Minibinder variants against Super killer protein 3

The target is Super killer protein 3.

Target sequence: MSELAYSLYQKGLKLLKLNRPGQAILFLEEAKNLEPGKGSIREALARSYYNCRRFDLAREHFEKAIEIDPTNDYAYFGLGLCLAKQGDIAKAAGHIKMALAMKPGNSVYQRALDKIQY

Starting binder: MTLKELLEKLYEEYGDPTEFYEEVFERALEIIEETGNDVRKSEKRIKEYLIELASNLELGSPEMEVILIYIEIVKEILEYFS

Predicted structure:
Amino acid sequence: MSELAYSLYQKGLKLLKLNRPGQAILFLEEAKNLEPGKGSIREALARSYYNCRRFDLAREHFEKAIEIDPTNDYAYFGLGLCLAKQGDIAKAAGHIKMALAMKPGNSVYQRALDKIQY
Amino acid sequence: MTLKELLEKLYEEYGDPTEFYEEVFERALEIIEETGNDVRKSEKRIKEYLIELASNLELGSPEMEVILIYIEIVKEILEYFS
């Protein structure tokens, strides 16, 4: 990852921690333009869009993160959350089960699965 | 090496003994043929198939472990053709 893309990515992560996802998107979109194949940037961008309730865009970037690394448990989880928000409970469950299978005992993933199934 | 040859090689390397492991392999070969051996389309459809199977499986089941094997296979395929 280039020095500029990394700096932009780190700024985006900091803004996410501060609960400012709209501002995070600005830096993360630029980081993505510099390094479009970096899964970590796609994941952070997806998280930012999700927190802005832009579930269609969040889904797009989680899907790209899975394309880059099909073992990225967090991206399966995030995509599952997007699908649940969009009303596709069956597909949401499948994705969250993938995340949980990869990280057994993850309480965040388990609670999310329980919530959409009950 | 072709997409089919790599899938066959990885299938033999992981070598899970279950009938389910072979069943998924056969479906993956069909998917590759249906996409015209397109790597990106094939891996996407295989992942979709695996996720659909997982939605009906119990966590910790032998079948779920097979699903995880195939996710690793997909990752290795993507790395080979990257």

All structures and outcomes here are computed predictions, and none has been measured.

Round 1 is A54E, in binder helix 3, where alanine rests against target M98. Predicted affinity is logged as far worse. The variant has no reliable pose, probably because a larger, charged side chain suits the nonpolar methionine poorly. The starting design remains the current lead.

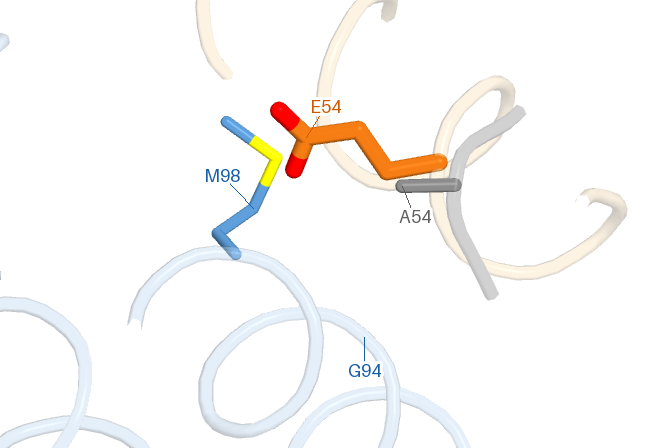
A54E laid onto the earlier pose, with the old side chain gray, the new one orange, and target G94 and M98 blue. Each close-up shows one of several predicted models, with close polar atoms joined by dashes; only those that persist from model to model count as bonds in the text.

Round 2 is L59Y, in the binder loop after helix 3, where leucine touches target K97, L100 and A101. Owing to this swap, the modelled complex probably weakens. Tyrosine keeps only L100, and binder A54 loses target M98, suggesting that the ring fits less well. Leucine stays.

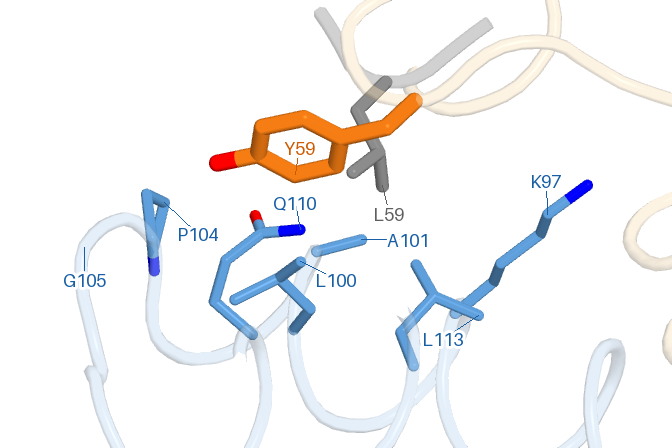
L59Y near target K97, L100, A101 and L113.

Round 3 is I51S, in helix 3, where isoleucine lies against target Y76, G94 and H95. The predicted binding call is a large loss. No dependable pose emerges, and serine is likely too small to cover this patch. The swap is dropped.

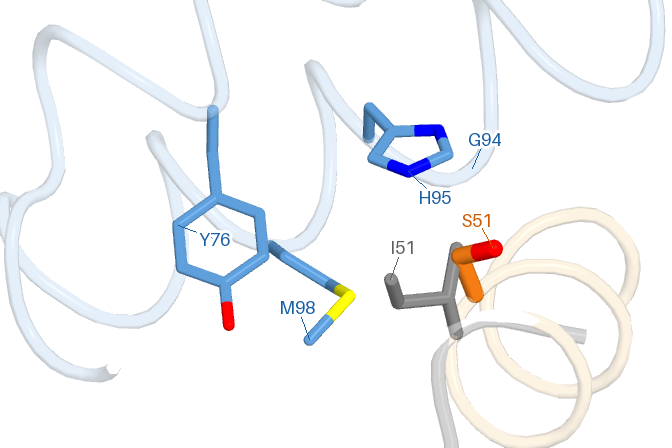
I51S near target Y76, G94, H95 and M98.

Round 4 is R40E+I51L+E72F. Binder R40, in helix 3, forms a salt bridge with target E67, I51 covers the patch just described, and E72, in helix 4, grazes target T71. The binder bearing these swaps is predicted to engage far less tightly than the current lead. It cannot be placed with confidence and is set aside. Repulsion between binder E40 and target E67 is plausible, but this round isolates no swap.

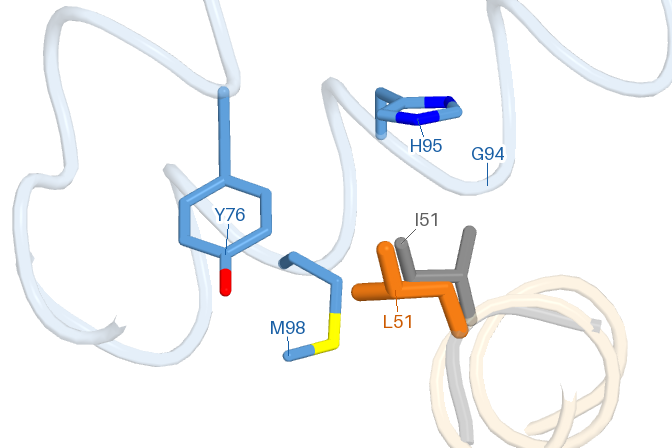
I51L laid onto the earlier pose, near target Y76, G94, H95 and M98.

Round 5 is K75L, in helix 4. The lysine forms a salt bridge with target D69, lies against P70 and T71, and hydrogen bonds to T71. For predicted binding, the swap is strongly detrimental. The pose becomes uncertain, perhaps because leucine lacks the reach and charged tip that suit this polar target loop. Lysine stays.

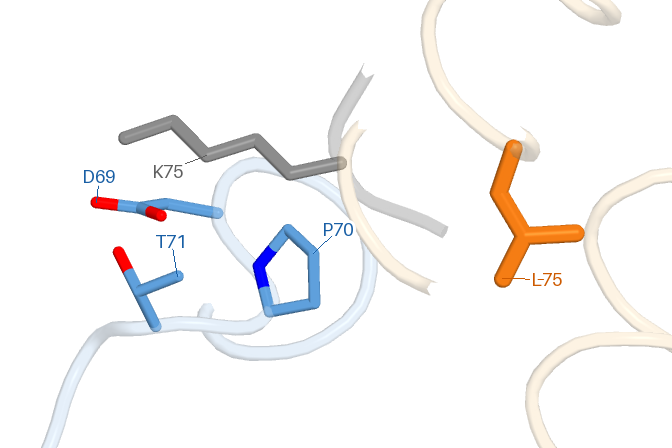
K75L laid onto the earlier pose, near target D69, P70 and T71.

Round 6 is I51L alone, replacing the isoleucine on target Y76, G94 and H95. Once leucine is in place, the binder is expected to bind far more loosely. No reliable pose is found. The two residues are equal in size, so shape probably matters, as isoleucine branches at the beta carbon and leucine farther out. This swap, also dropped, could by itself account for round 4.

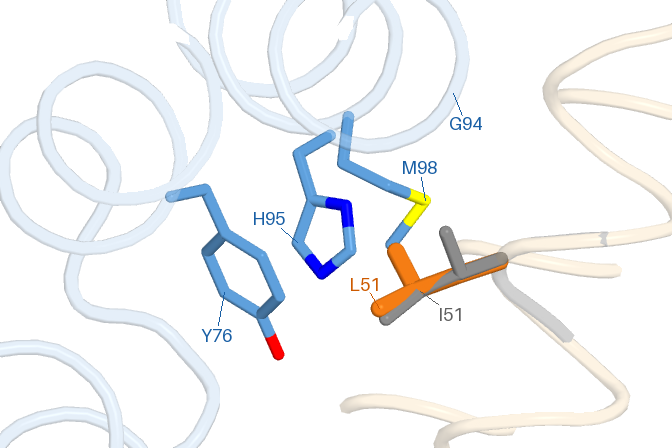
I51L on the earlier pose, beside target Y76, G94, H95 and M98.

Round 7 is E65K, at a helix 4 glutamate with no lasting target contact. Predicted affinity is logged as greatly improved. Lysine makes no lasting contact either, so contacts do not explain the gain, though overall charge or helix stability might. This variant becomes the current lead.

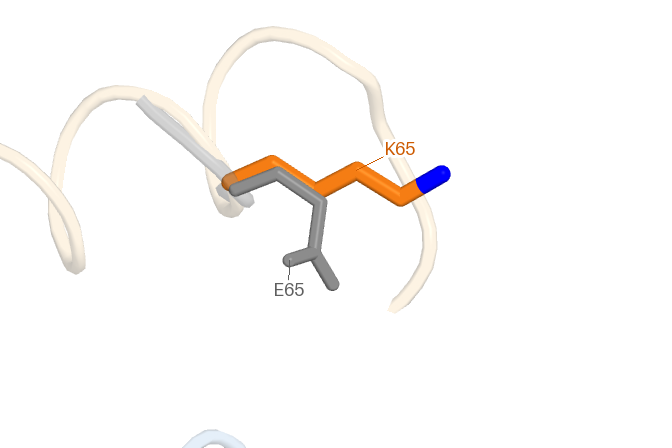
E65K, with no target residue near enough to draw.

Round 8 is K75Y, replacing the lysine that pairs with target D69, touches P70 and hydrogen bonds to T71. Owing to the swap, the modelled complex weakens sharply. There is no trustworthy pose, and a hydroxyl on a rigid ring seems a poor substitute for a flexible, charged chain. The current lead stands.

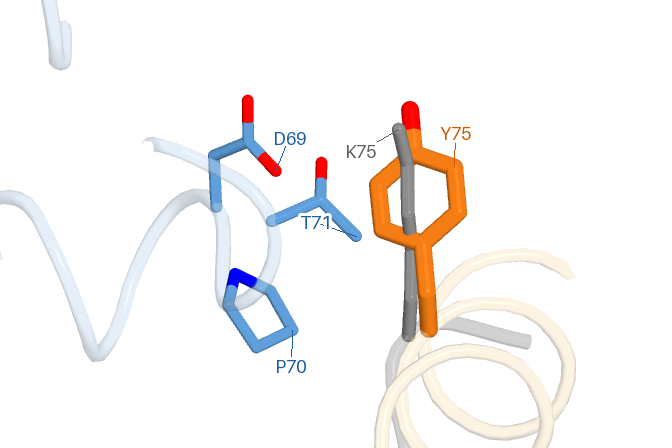
K75Y near target D69, P70 and T71.

Round 9 is S55D, near the end of helix 3, where serine has a backbone hydrogen bond with target K97. The computed binding call is a loss. Aspartate keeps that bond and touches target G94, while binder L59 gains target A101. The cost of partly burying a charge may outweigh these additions. The swap is dropped.

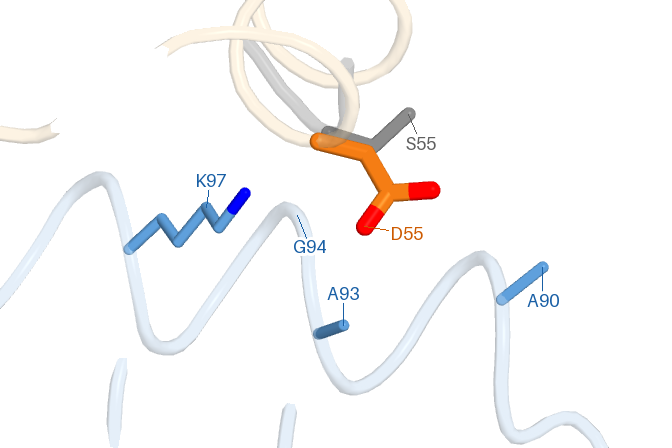
S55D near target A90, A93, G94 and K97.

Round 10 is K75H, again at the lysine facing target D69, P70 and T71. The binder bearing it is predicted to engage far less tightly than the current lead. Its placement is uncertain. Histidine is shorter and mostly uncharged, which likely suits the acidic loop poorly, and it is not kept.

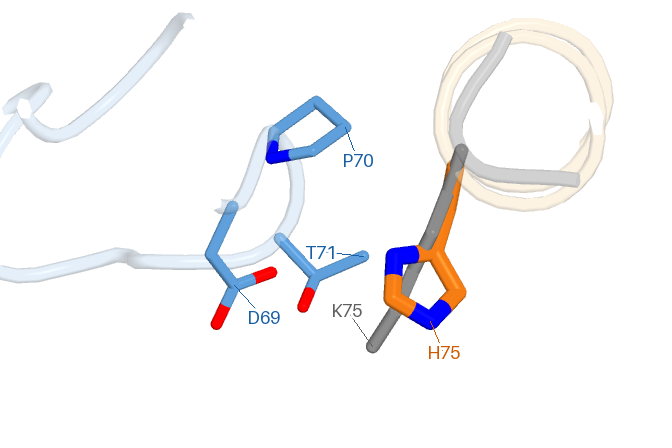
K75H near target D69, P70 and T71.

Round 11 is S55H, at the serine with the backbone bond to target K97. For predicted binding, the swap is about neutral. Histidine keeps the bond and reaches target A90, so there appears to be room for a ring but little benefit. The current lead is unchanged.

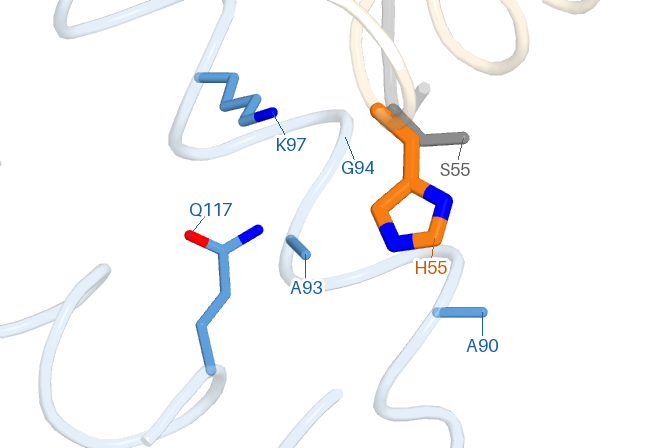
S55H near target A90, A93, G94 and K97.

Round 12 is L59I+L68Y+I71L. Binder L59 touches target K97 and L100. In binder helix 4, L68 touches target A101 and M102, and I71 touches target P70, T71 and M98. Once these swaps are made, the binder is expected to bind far more loosely. I59 adds target L113, Y68 keeps only M102, and L71 trades P70 and T71 for M102. Binder I51 gains target M98, and binder K75 settles against target T71. Poorer fit along helix 4 is a possible cause, but no swap is isolated and none is kept.

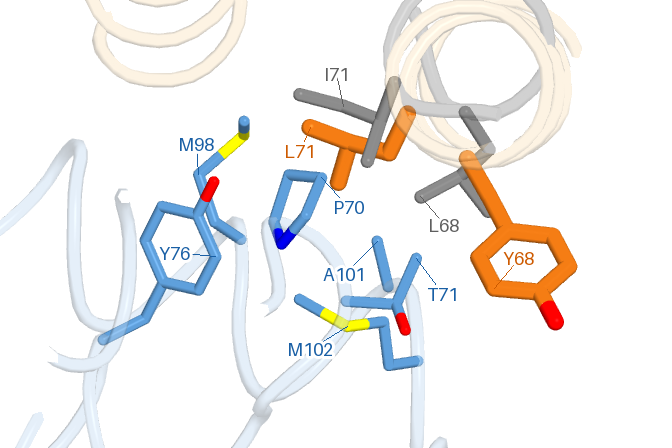
I71L and L68Y near target P70, T71, M98, A101 and M102.

Round 13 is S55A, removing the hydroxyl from the serine bonded through the backbone to target K97. Predicted affinity is logged as improved. The contacts are unchanged and offer no explanation, although alanine favors helices and may steady this one. The current lead now carries E65K+S55A.

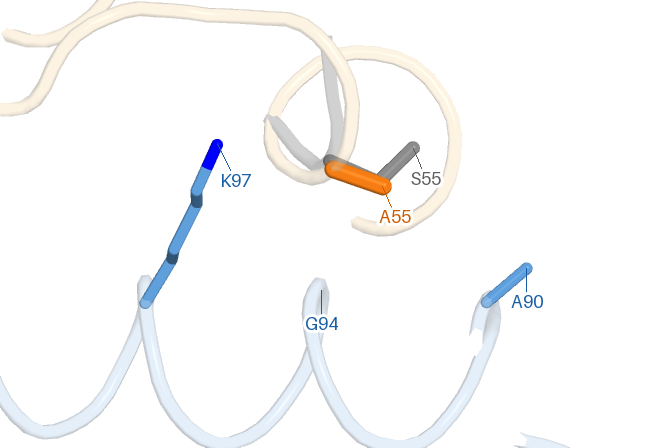
S55A near target A90, G94 and K97.

Round 14 is K44L, at a helix 3 lysine with no persistent target contact. Owing to this swap, the modelled complex weakens. Leucine finds no partner either, and binder R40 now sits near the like charge of target K64, which may contribute. The current lead stands.

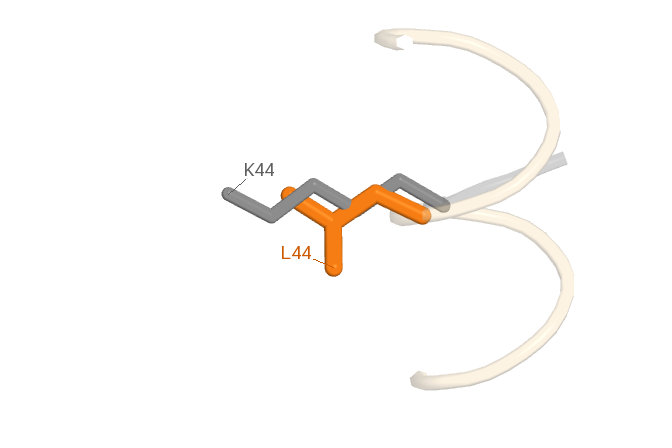
K44L, with no target residue near enough to draw.

Round 15 is A54Y+A55G+I71E. Binder A54 touches target M98, A55 has the backbone bond with target K97, and I71 spans target P70, T71 and M98. The predicted binding call is a large loss. No reliable pose remains. Crowding by tyrosine, a helix loosened by glycine and a buried glutamate could each play a part. All are dropped.

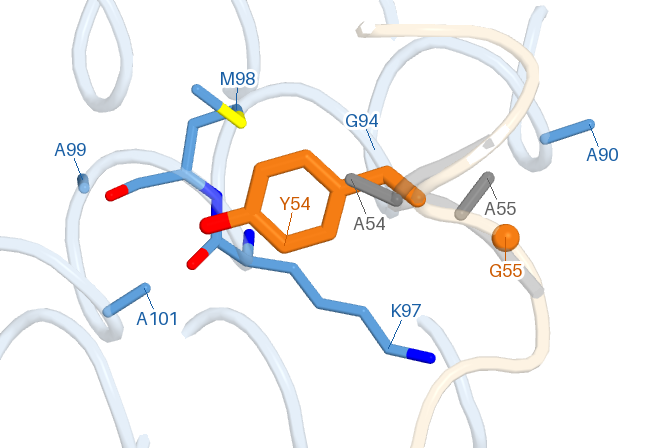
A54Y and A55G laid onto the earlier pose, near target G94, K97, M98 and A101.

Round 16 is K47M, in helix 3, where lysine leans on target I66. The binder bearing it is predicted to engage less tightly than the current lead. Methionine moves to target Y76, binder V74 loses target P70, and binder E43 approaches the like charge of target E67. These shifts may cost more than the new contact returns, and the variant is set aside.

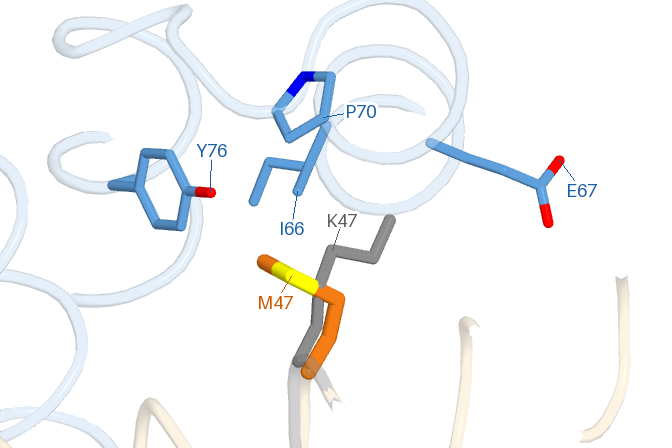
K47M near target I66, E67, P70 and Y76.

Round 17 is K47M+I51T+L68R. Binder K47 touches target I66, I51 touches target Y76, G94 and H95, and L68 touches target A101 and M102. For predicted binding, the combination is beneficial. M47 covers target P70 and Y76, T51 meets G94, H95 and M98, and R68 keeps A101. Binder L50 gains target M98, binder L59 gains target L113, and binder A54 adds a backbone bond with target K97. Binder M64, I71 and V74 lose target A101, T71 and P70, respectively.

Threonine is beta-branched like isoleucine, which may be why it is tolerated where serine and leucine are not. Since K47M alone is unfavorable, the gain seems to depend on its companions, though neither can be singled out. All three join the current lead.

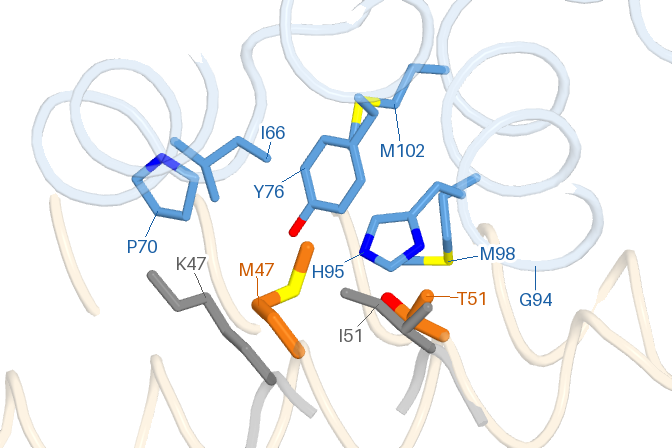
I51T and K47M near target P70, Y76, G94, H95 and M98.

Round 18 is K44L on this new background, where the lysine still has no persistent target contact. Once the swap is made, the binder is expected to bind more tightly. Leucine now lies against target I66, E67 and P70. The round 17 swaps may have opened this site, since binder residue 47 no longer occupies target I66 as it does in the current lead of round 14. K44L is carried forward.

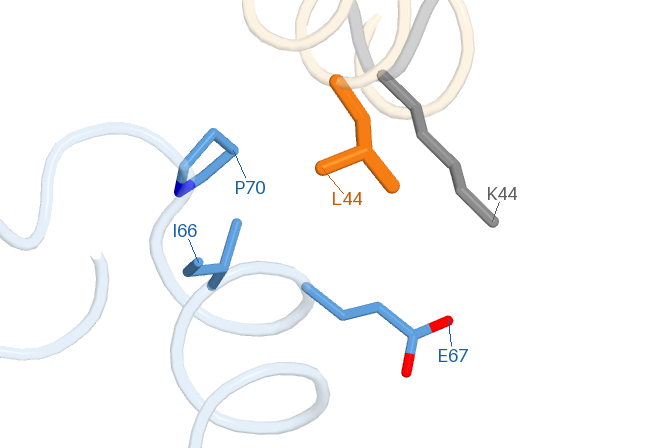
K44L near target I66, E67 and P70.

Round 19 is K75D, where the lysine now only rests against target T71. Predicted affinity is logged as far worse. Aspartate scarcely reaches T71, and binder A54 loses target M98. With no salt bridge to break, the likely causes are shorter reach and a negative charge facing an acidic loop. Lysine stays.

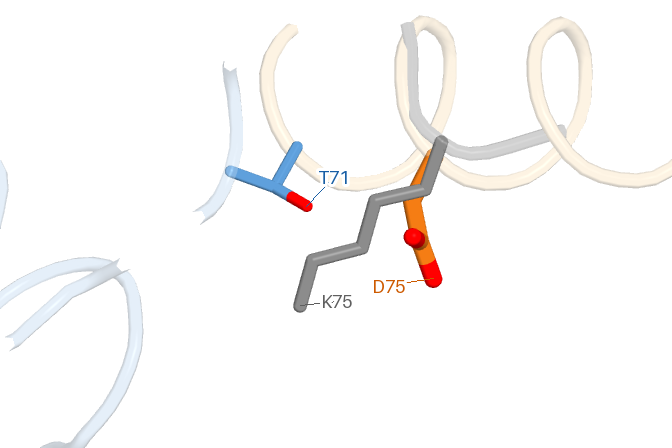
K75D near target T71.

The best design overall is that of round 18, which carries K44L+K47M+I51T+S55A+E65K+L68R. It has a confidently modelled interface and is predicted to bind far better than the start.

Final binder: MTLKELLEKLYEEYGDPTEFYEEVFERALEIIEETGNDVRKSELRIMEYLTELAANLELGSPEMKVIRIYIEIVKEILEYFS

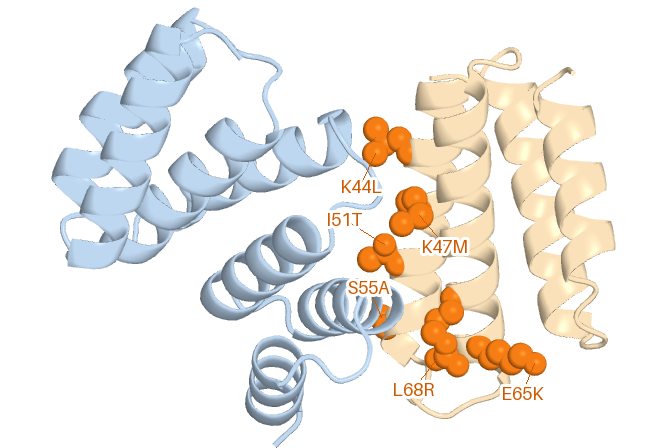
The whole final complex, with the target pale blue, the binder pale orange and the side chains that differ from the start as orange spheres.

The predictions favor a largely nonpolar binder face around target M98, formed by M47, L50, T51, A54, I67 and I71, with L44, M47 and L78 covering target P70. Binder residues 54, 55 and 57 make backbone hydrogen bonds with target K97, and leucine at 59 lies against target K97, L100 and L113. The preferred side chains are small at 54, beta-branched at 51, alanine at 55 and lysine at 75. Lysine is also favored over glutamate at 65, without direct contact.

The predictions argue against acidic residues at binder positions 54, 55 and 75, serine or leucine at 51, leucine or rings at 75, and probably tyrosine at 59. Methionine at 47 and leucine at 44 depend on their neighbors, with M47 favored only alongside T51 and R68, and L44 only once those three are present.